Review of an antibody Fv against a Bacillota helix-turn-helix protein

The starting design was an Fv, with a heavy chain (HC) and a light chain (LC), set against a DNA-binding helix-turn-helix protein from Bacillota. All structures and binding effects here were computed, not measured. Numbering is sequential along each chain, and binder residues carry HC or LC.

Target: MYFYQRIRDLREDNDLSQQKVADYPEVTRQQYQLYECGKREMPMHLFIKLADFYKVSLDYLAGRRLHRKDSHS

Starting design: VH: QVQLVESGAEVKKPGSSVKVSCKASGGTFSRSRFSWVRQAPGRGLEWMGRFSVRRGVANYAQNFPGRVTITADKSTSTVYMELRSLTSDDTAVYYCARLDDGDYIDVWGQGTMVTVSS VL: AIRMTQSPSTLSASVGDRVTITCRASQTVKKSLAWYQQKPGKAPKLLIYDASTLQSGVPSRFSGSGSGTEFTLTISSLQPDDFATYYCQQVPDYTQSTFGQGTRLEIK

Predicted complex (target, then binder):
């Protein structure tokens, strides 16, 4: 799915290791990798935490928007 | 299966530069990340930097200030490392390495011997 | 950059011995640590990642432990194939990774 690649790209664009991102939702690096590569379906609460962490909209993170930032109107 | 094949051994004079190539086969080059690691004879491993092909961006070890440039050519699936202002202390085997998703090195090139002598 | 210090620098042991190699970081790396094995004239080989996870194909006599600043690599019963040099590597900030100086494991 496109959103798994977007999550990986977002992490790399911020110069973050998988371990540093995994610390935020308090999962192991190996669990995080299963989510990031799409081998394990990401729970919605984790998906929301990642959007909060990166300060992007849920639509962007899910691959439904082209822009990383929500305009918040 | 990813394989990394480096360019041949080189002999260089002090003050010159060397550019080592690393051709990757297998996998998806455009999304791969690479590191360069060197090893002087009888010495330990020394991390030189990493490169993201997707981003076109490198991060360099602090102990090579301004002397290292890492680049890639997507059309040939080749990563390059250039080391400038060579001294005899730069005599080493230079490894290219591919990074897995956890930033661990899972594939190594065969190594390129670079000898710096007058 | 985070300094990685290995001990001992050289270790002499016999086939069948249990050996332990230590790696210390100058600041916490949590579990972001790898161990590599290198034989003369060859590129290194990944043994252990995430401090304690064995890479595919690595014999179960190898084990890793630790977190934070202190890590160990243990070989429970040395085999002839295990005489090599071992390196730890930290990766928590992958913009500035570093290796330990190495531990050479020699036959006694």
């Amino acid at each position: 799915m496109y959103f798994y690649q977007r999550i990986r790209d977002l992490r790399e664009d911020n110069d973050l290791s998988q371990q540093k991102v995994a610390d935020y939702p308090e999962v192991t690096r190996q669990q995080y990798q299963l989510y990031e590569c799409g081998k394990r379906e990401m729970p919605m609460h984790l998906f929301i935490k990642l959007a909060d962490f990166y300060k992007v909209s849920l639509d962007y993170l899910a691959g439904r928007r082209l822009h990383r930032k929500d305009s918040h109107s | 299966q990813v394989q990394l094949v480096e360019s041949g051994a080189e002999v260089k004079k002090p003050g010159s530069s060397v550019k080592v190539s690393c051709k990757a086969s297998g996998g998806t080059f455009s999304r791969s990340r690479f590191s360069w690691v060197r090893q002087a004879p009888g010495r330990g491993l020394e991390w030189m930097g990493r490169f993201s092909v997707r981003r076109g961006v490198a991060n360099y070890a602090q102990n090579f200030p301004g002397r290292v440039t890492i680049t890639a050519d997507k059309s040939t699936s080749t990563v390059y490392m250039e080391l400038r202002s060579l001294t005899s202390d730069d005599t080493a085997v230079y490894y290219c390495a591919r990074l897995d998703d956890g930033d661990y090195i899972d594939v190594w090139g065969q190594g390129t011997m670079v000898t710096v002598s007058s | 950059a985070i300094r990685m210090t290995q001990s001992p620098s050289t270790l002499s042991a016999s086939v069948g011995d249990r050996v332990t190699i230590t790696c210390r970081a100058s600041q916490t790396v949590k579990k972001s640590l790898a161990w590599y094995q290198q034989k003369p004239g060859k590129a290194p080989k990944l043994l252990i990642y995430d401090a304690s996870t064995l890479q595919s194909g690595v014999p179960s006599r190898f084990s890793g432990s630790g977190s934070g600043t202190e890590f160990t690599l243990t070989i429970s019963s040395l085999q002839p194939d295990d005489f090599a040099t071992y390196y730890c590597q930290q990766v928590p900030d992958y913009t500035q990774s570093t290796f330990g100086q190495g531990t050479r494991l020699e036959i006694k």

HC R31, R33, R54 and R55 formed salt bridges along an acidic target patch: helical D9, E12 and D13, and loop residue D15. HC D101 paired with target R8, LC K30 with target D23, and LC D50 with target R29. LC CDR3 lay against the target's D15–S17 loop.

1. HC R50→K / HC R54→G / LC K30→R was predicted to bind much more weakly than the start. No reliable pose emerged. HC R54, in CDR2, had bridged target D9, E12 and D13, which glycine cannot do. That loss is a likelier cause than the two charge-preserving swaps, though none was isolated.

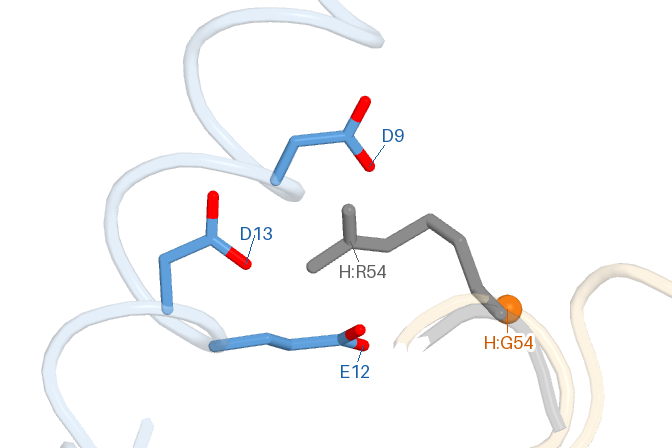
HC R54→G laid onto the earlier pose, with the old side chain gray, the new residue orange and target D9, E12 and D13 blue. Dashes in these pictures mark polar contacts in a single prediction; the description keeps to bonds found in a majority of the models.

2. LC D93→F left predicted binding about the same. This CDR3 position gained packing on target Q19, while neighboring LC Y94 lost its packing on the target loop, so the two may have canceled. The start remained the running best.

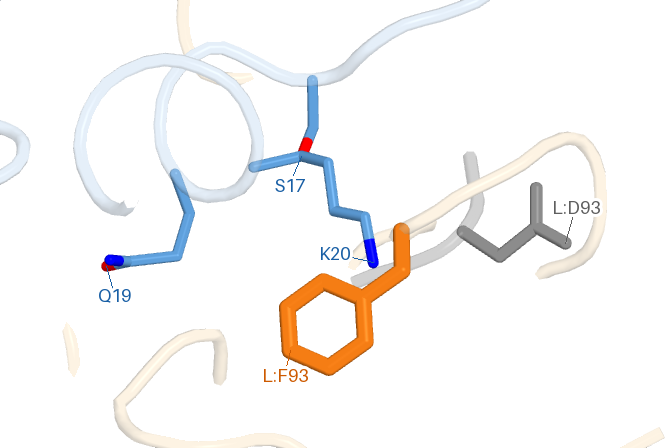
LC D93→F with target S17, Q19 and K20.

3. HC R54→K / LC P92→D / LC Y94→N was predicted to bind more weakly. The lysine kept all three salt bridges but lost arginine's packing and backbone hydrogen bond at target D9. In CDR3, LC D92 gained a salt bridge to target K20, while LC N94 only grazed the loop. HC R33 also lost target E12, and these losses apparently outweighed the gains.

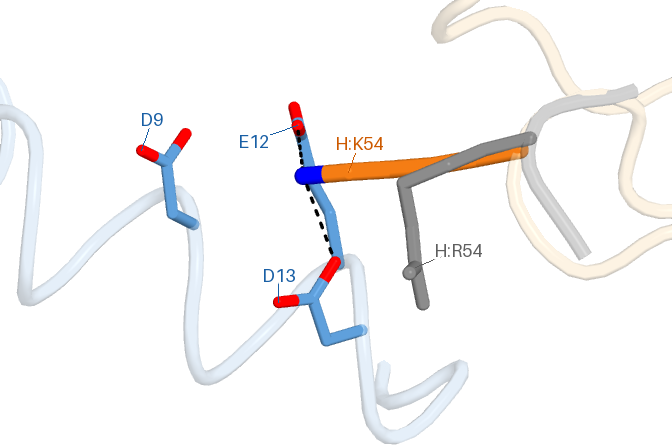
HC R54→K with target D9, E12 and D13, the old binder laid onto the new pose.

4. HC R31→S alone was predicted to bind much more weakly. This CDR1 arginine had packed on target Q5, hydrogen-bonded to R8 through backbone and paired with D9. With serine the Fv could not be placed confidently, suggesting that a long, positive side chain suits this edge of the acidic patch.

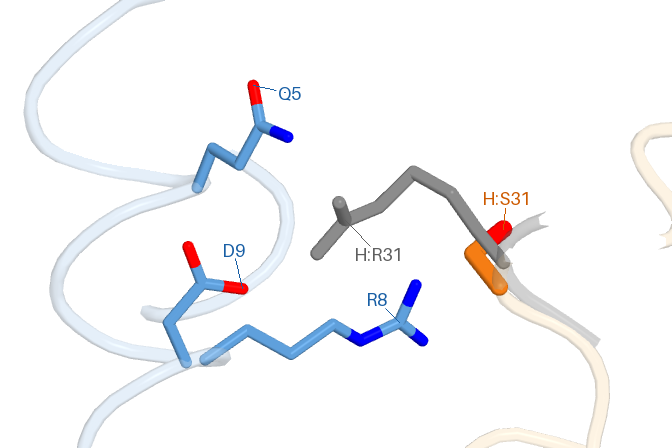
HC R31→S with target Q5, R8 and D9.

5. HC N59→R / LC K31→N / LC P92→D was predicted to bind more tightly and became the running best. In CDR2, HC R59 turned a glancing contact with target D15 into a salt bridge. LC D92 kept the backbone hydrogen bond to target S17 and added a salt bridge to K20, while LC 31 had no steady contact either way. The two new charge pairs plausibly explain the gain, although HC R31 lost its bridge to target D9.

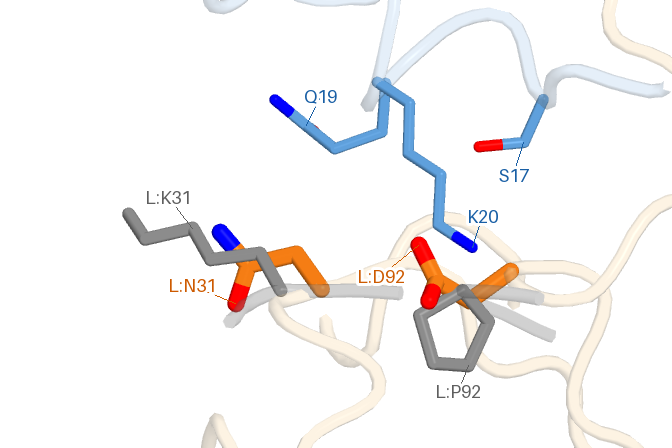
LC P92→D and LC K31→N with target S17, Q19 and K20.

6. Predicted binding was much weaker for HC G102→S / LC D92→Y / LC Y94→F, which had no dependable pose. These CDR3 swaps removed the charge facing target K20 and the tyrosine hydroxyl that could hydrogen-bond to target E12. They also added a side chain near target Q18, R29 and Q33. Their effects could not be separated.

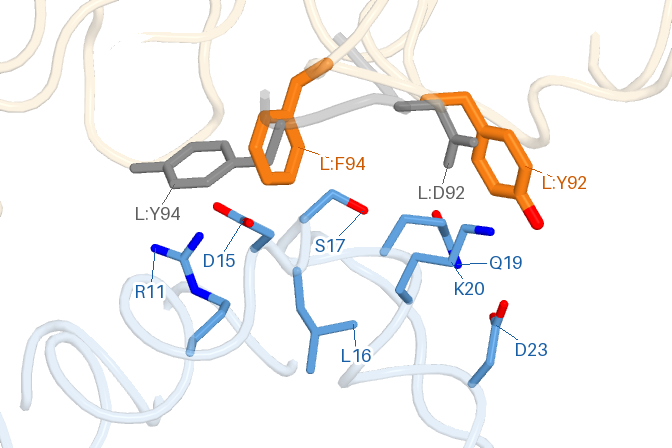
LC Y94→F and LC D92→Y with target R11, D15, L16, S17, Q19, K20 and D23.

7. LC D50→Y / LC V91→H / LC D92→Y was also predicted to bind much more weakly. In CDR2, LC D50 had paired with target R29 and hydrogen-bonded to Q30, while LC V91 had only brushed target S17. The pose became uncertain, perhaps because neutral rings replaced the charge partners of both target R29 and K20.

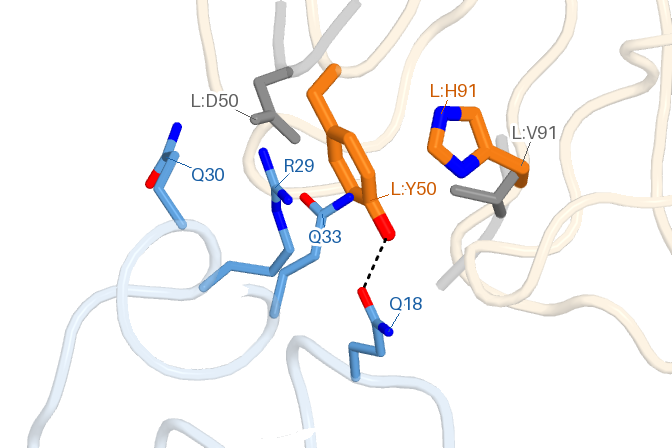
LC D50→Y and LC V91→H with target Q18, R29, Q30 and Q33.

8. HC R55→I / HC V57→T / HC D103→Y / LC Y49→T was predicted to bind much more tightly and became the running best. The pose shifted. In CDR3, HC Y103 gave up a salt bridge to target R11 but packed on L16 and S17 and hydrogen-bonded to D15 and the L16 backbone. In CDR2, HC I55 traded three salt bridges for packing on target D13 and D15. HC T57 made no steady contact, and framework LC T49 only skimmed target R29. HC R31 gained bridges to target D9 and E12, while HC R59 lost D15. A closer fit to the loop may explain the gain, but no single swap can be credited.

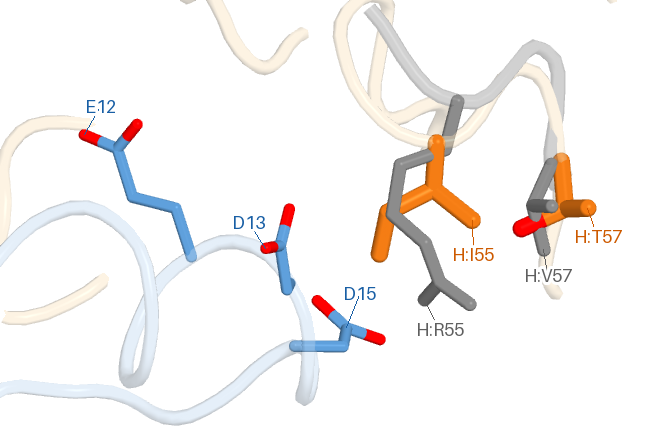
HC R55→I and HC V57→T with target E12, D13 and D15, the old binder laid onto the new pose.

9. HC R31→V / LC D50→Q / LC Y94→R was predicted to bind much more weakly and gave no trustworthy pose. It removed the charges pairing with target D9, E12 and R29. It also replaced a tyrosine packed on target L16, S17 and K20 with an arginine that K20 might repel. Variant 4 suggests that losing HC R31 could have been enough.

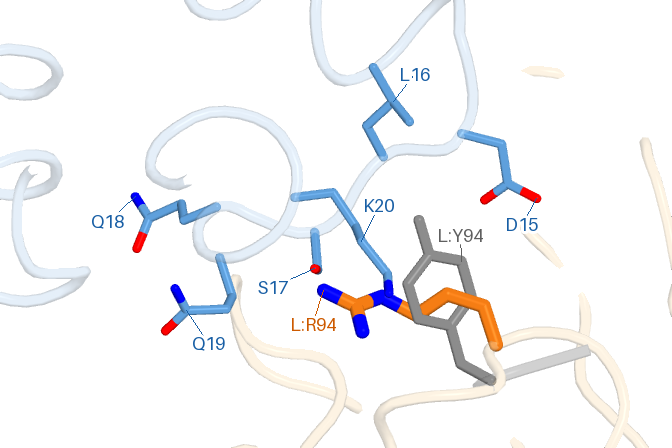
LC Y94→R laid onto the earlier pose, with target D15, L16, S17, Q18, Q19 and K20.

10. On its own, LC Y94→D was predicted to bind more tightly, making it the running best. The tyrosine's packing and its hydrogen bonds to the backbone of target D15 and S17 were lost, and aspartate only brushed S17 and K20. The local contacts do not explain the gain. HC R59 did recover its bridge to target D15, and a negative charge near target K20 may have helped.

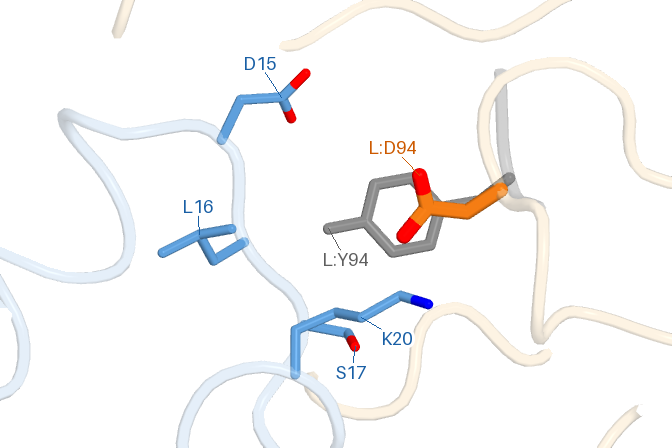
LC Y94→D with target D15, L16, S17 and K20.

11. With HC D101→G, the Fv was predicted to bind more weakly. Glycine kept this CDR3 position's backbone hydrogen bond to target Q18 but lost the salt bridge to R11 and the packing on both. HC R54 also lost its bridge to target E12. The aspartate apparently contributed despite lying near the like charges of target E12 and E36.

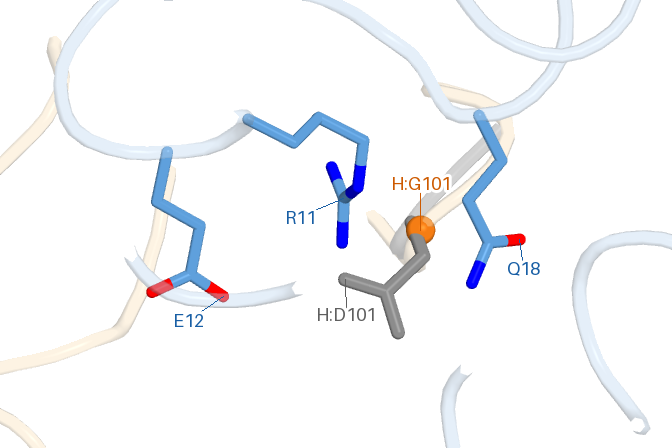
HC D101→G with target R11, E12 and Q18.

12. Much weaker binding was predicted for HC R33→S / HC I55→F / HC D101→P / LC D92→E. No pose was convincing. The swaps removed the charges paired with target E12 and R11, enlarged the group against D13 and D15, and lengthened the partner of K20. Proline also lacks an amide hydrogen, which may have disrupted the backbone bond to target Q18.

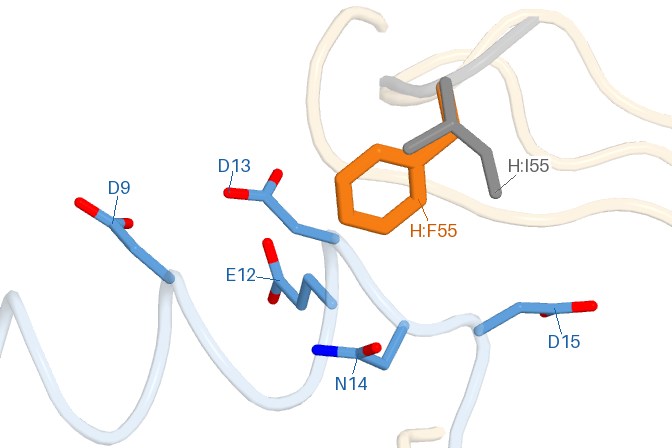
HC I55→F laid onto the earlier pose, with target D9, E12, D13, N14 and D15.

13. HC R54→V / HC I55→K / HC Y103→L / LC D92→G was predicted to bind much more weakly. HC V54 packed on target E12 and D13 but lost three salt bridges, and HC K55 only packed on D15. HC L103 touched target S17 without tyrosine's hydrogen bonds, and LC G92 let go of target K20. New contacts from HC R33 to the loop apparently could not compensate.

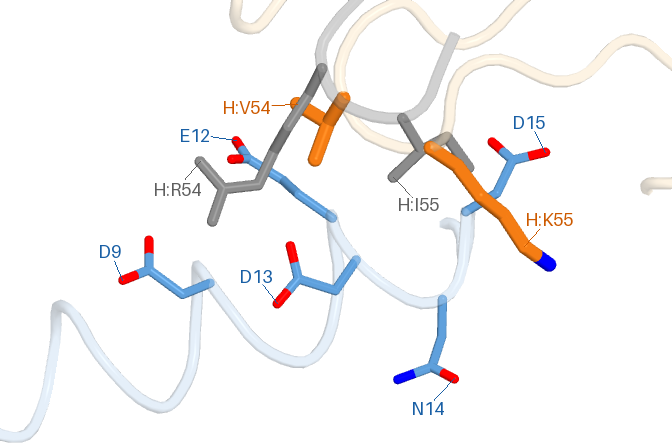
HC R54→V and HC I55→K with target D9, E12, D13, N14 and D15.

14. For HC R31→Q / HC D101→E / LC S32→G / LC D92→G, predicted binding was much weaker. HC E101 reached both target R8 and R11 but lost the backbone bond to Q18. The other three positions made no steady contact, which cost the bridges to target D9, E12 and K20 and a light touch on Q19. The lost charge pairs are the likeliest cause.

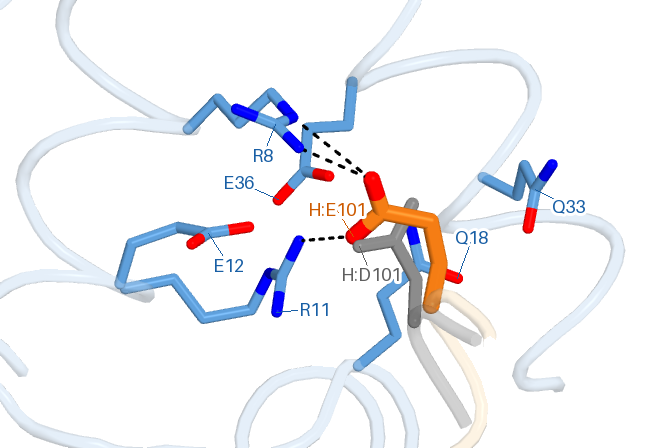
HC D101→E with target R8, R11, E12, Q18, Q33 and E36.

15. HC Y104→D / LC N31→G / LC D50→F / LC D92→T was predicted to bind more weakly. The pose moved, and LC F50 packed on target R29, Q30 and Q33 in place of a salt bridge and a hydrogen bond. LC T92 lost target K20, while the other two swaps removed only faint contacts. The added packing seemingly did not repay the lost polar pairs.

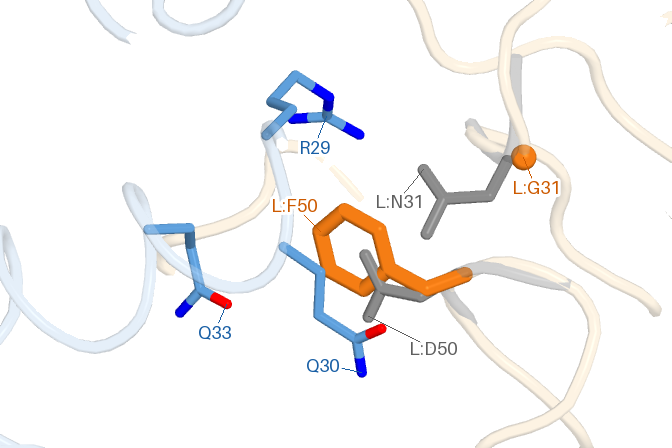
LC D50→F and LC N31→G with target R29, Q30 and Q33, the old binder laid onto the new pose.

Variant 10 was the best overall, with a confidently modelled interface and much tighter predicted binding than the start. It carried HC R55→I / V57→T / N59→R / D103→Y and LC K31→N / Y49→T / P92→D / Y94→D.

Final design: VH: QVQLVESGAEVKKPGSSVKVSCKASGGTFSRSRFSWVRQAPGRGLEWMGRFSVRIGTARYAQNFPGRVTITADKSTSTVYMELRSLTSDDTAVYYCARLDDGYYIDVWGQGTMVTVSS VL: AIRMTQSPSTLSASVGDRVTITCRASQTVKNSLAWYQQKPGKAPKLLITDASTLQSGVPSRFSGSGSGTEFTLTISSLQPDDFATYYCQQVDDDTQSTFGQGTRLEIK

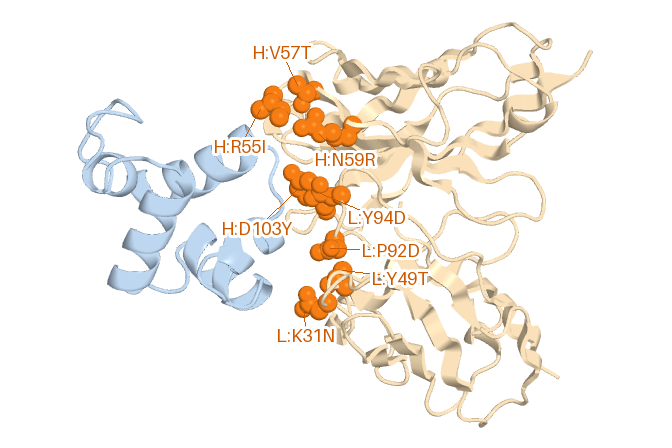
The whole final complex, with the target pale blue, the binder pale orange and side chains that differ from the start as orange spheres.

The predictions favor a binder that matches this target's charges patch by patch. Arginines at HC 31, 33 and 54 covered target D9, E12 and D13, with HC R50 and R59 on target D15 and LC K30 on target D23. Aspartates at HC 101, LC 92 and LC 50 met target R11, K20 and R29. Single swaps supported HC R31 and HC D101, and favored aspartate over tyrosine at LC 94.

Around the target's D15–S17 loop, the predictions favor a tyrosine that both packs and hydrogen-bonds at HC 103, together with isoleucine at HC 55, though these were introduced together. They disfavor neutral replacements at HC 31, 54 and 101 and at LC 50 and 92, including aromatic rings at the last two: every variant that removed one of those charges was predicted to bind more weakly.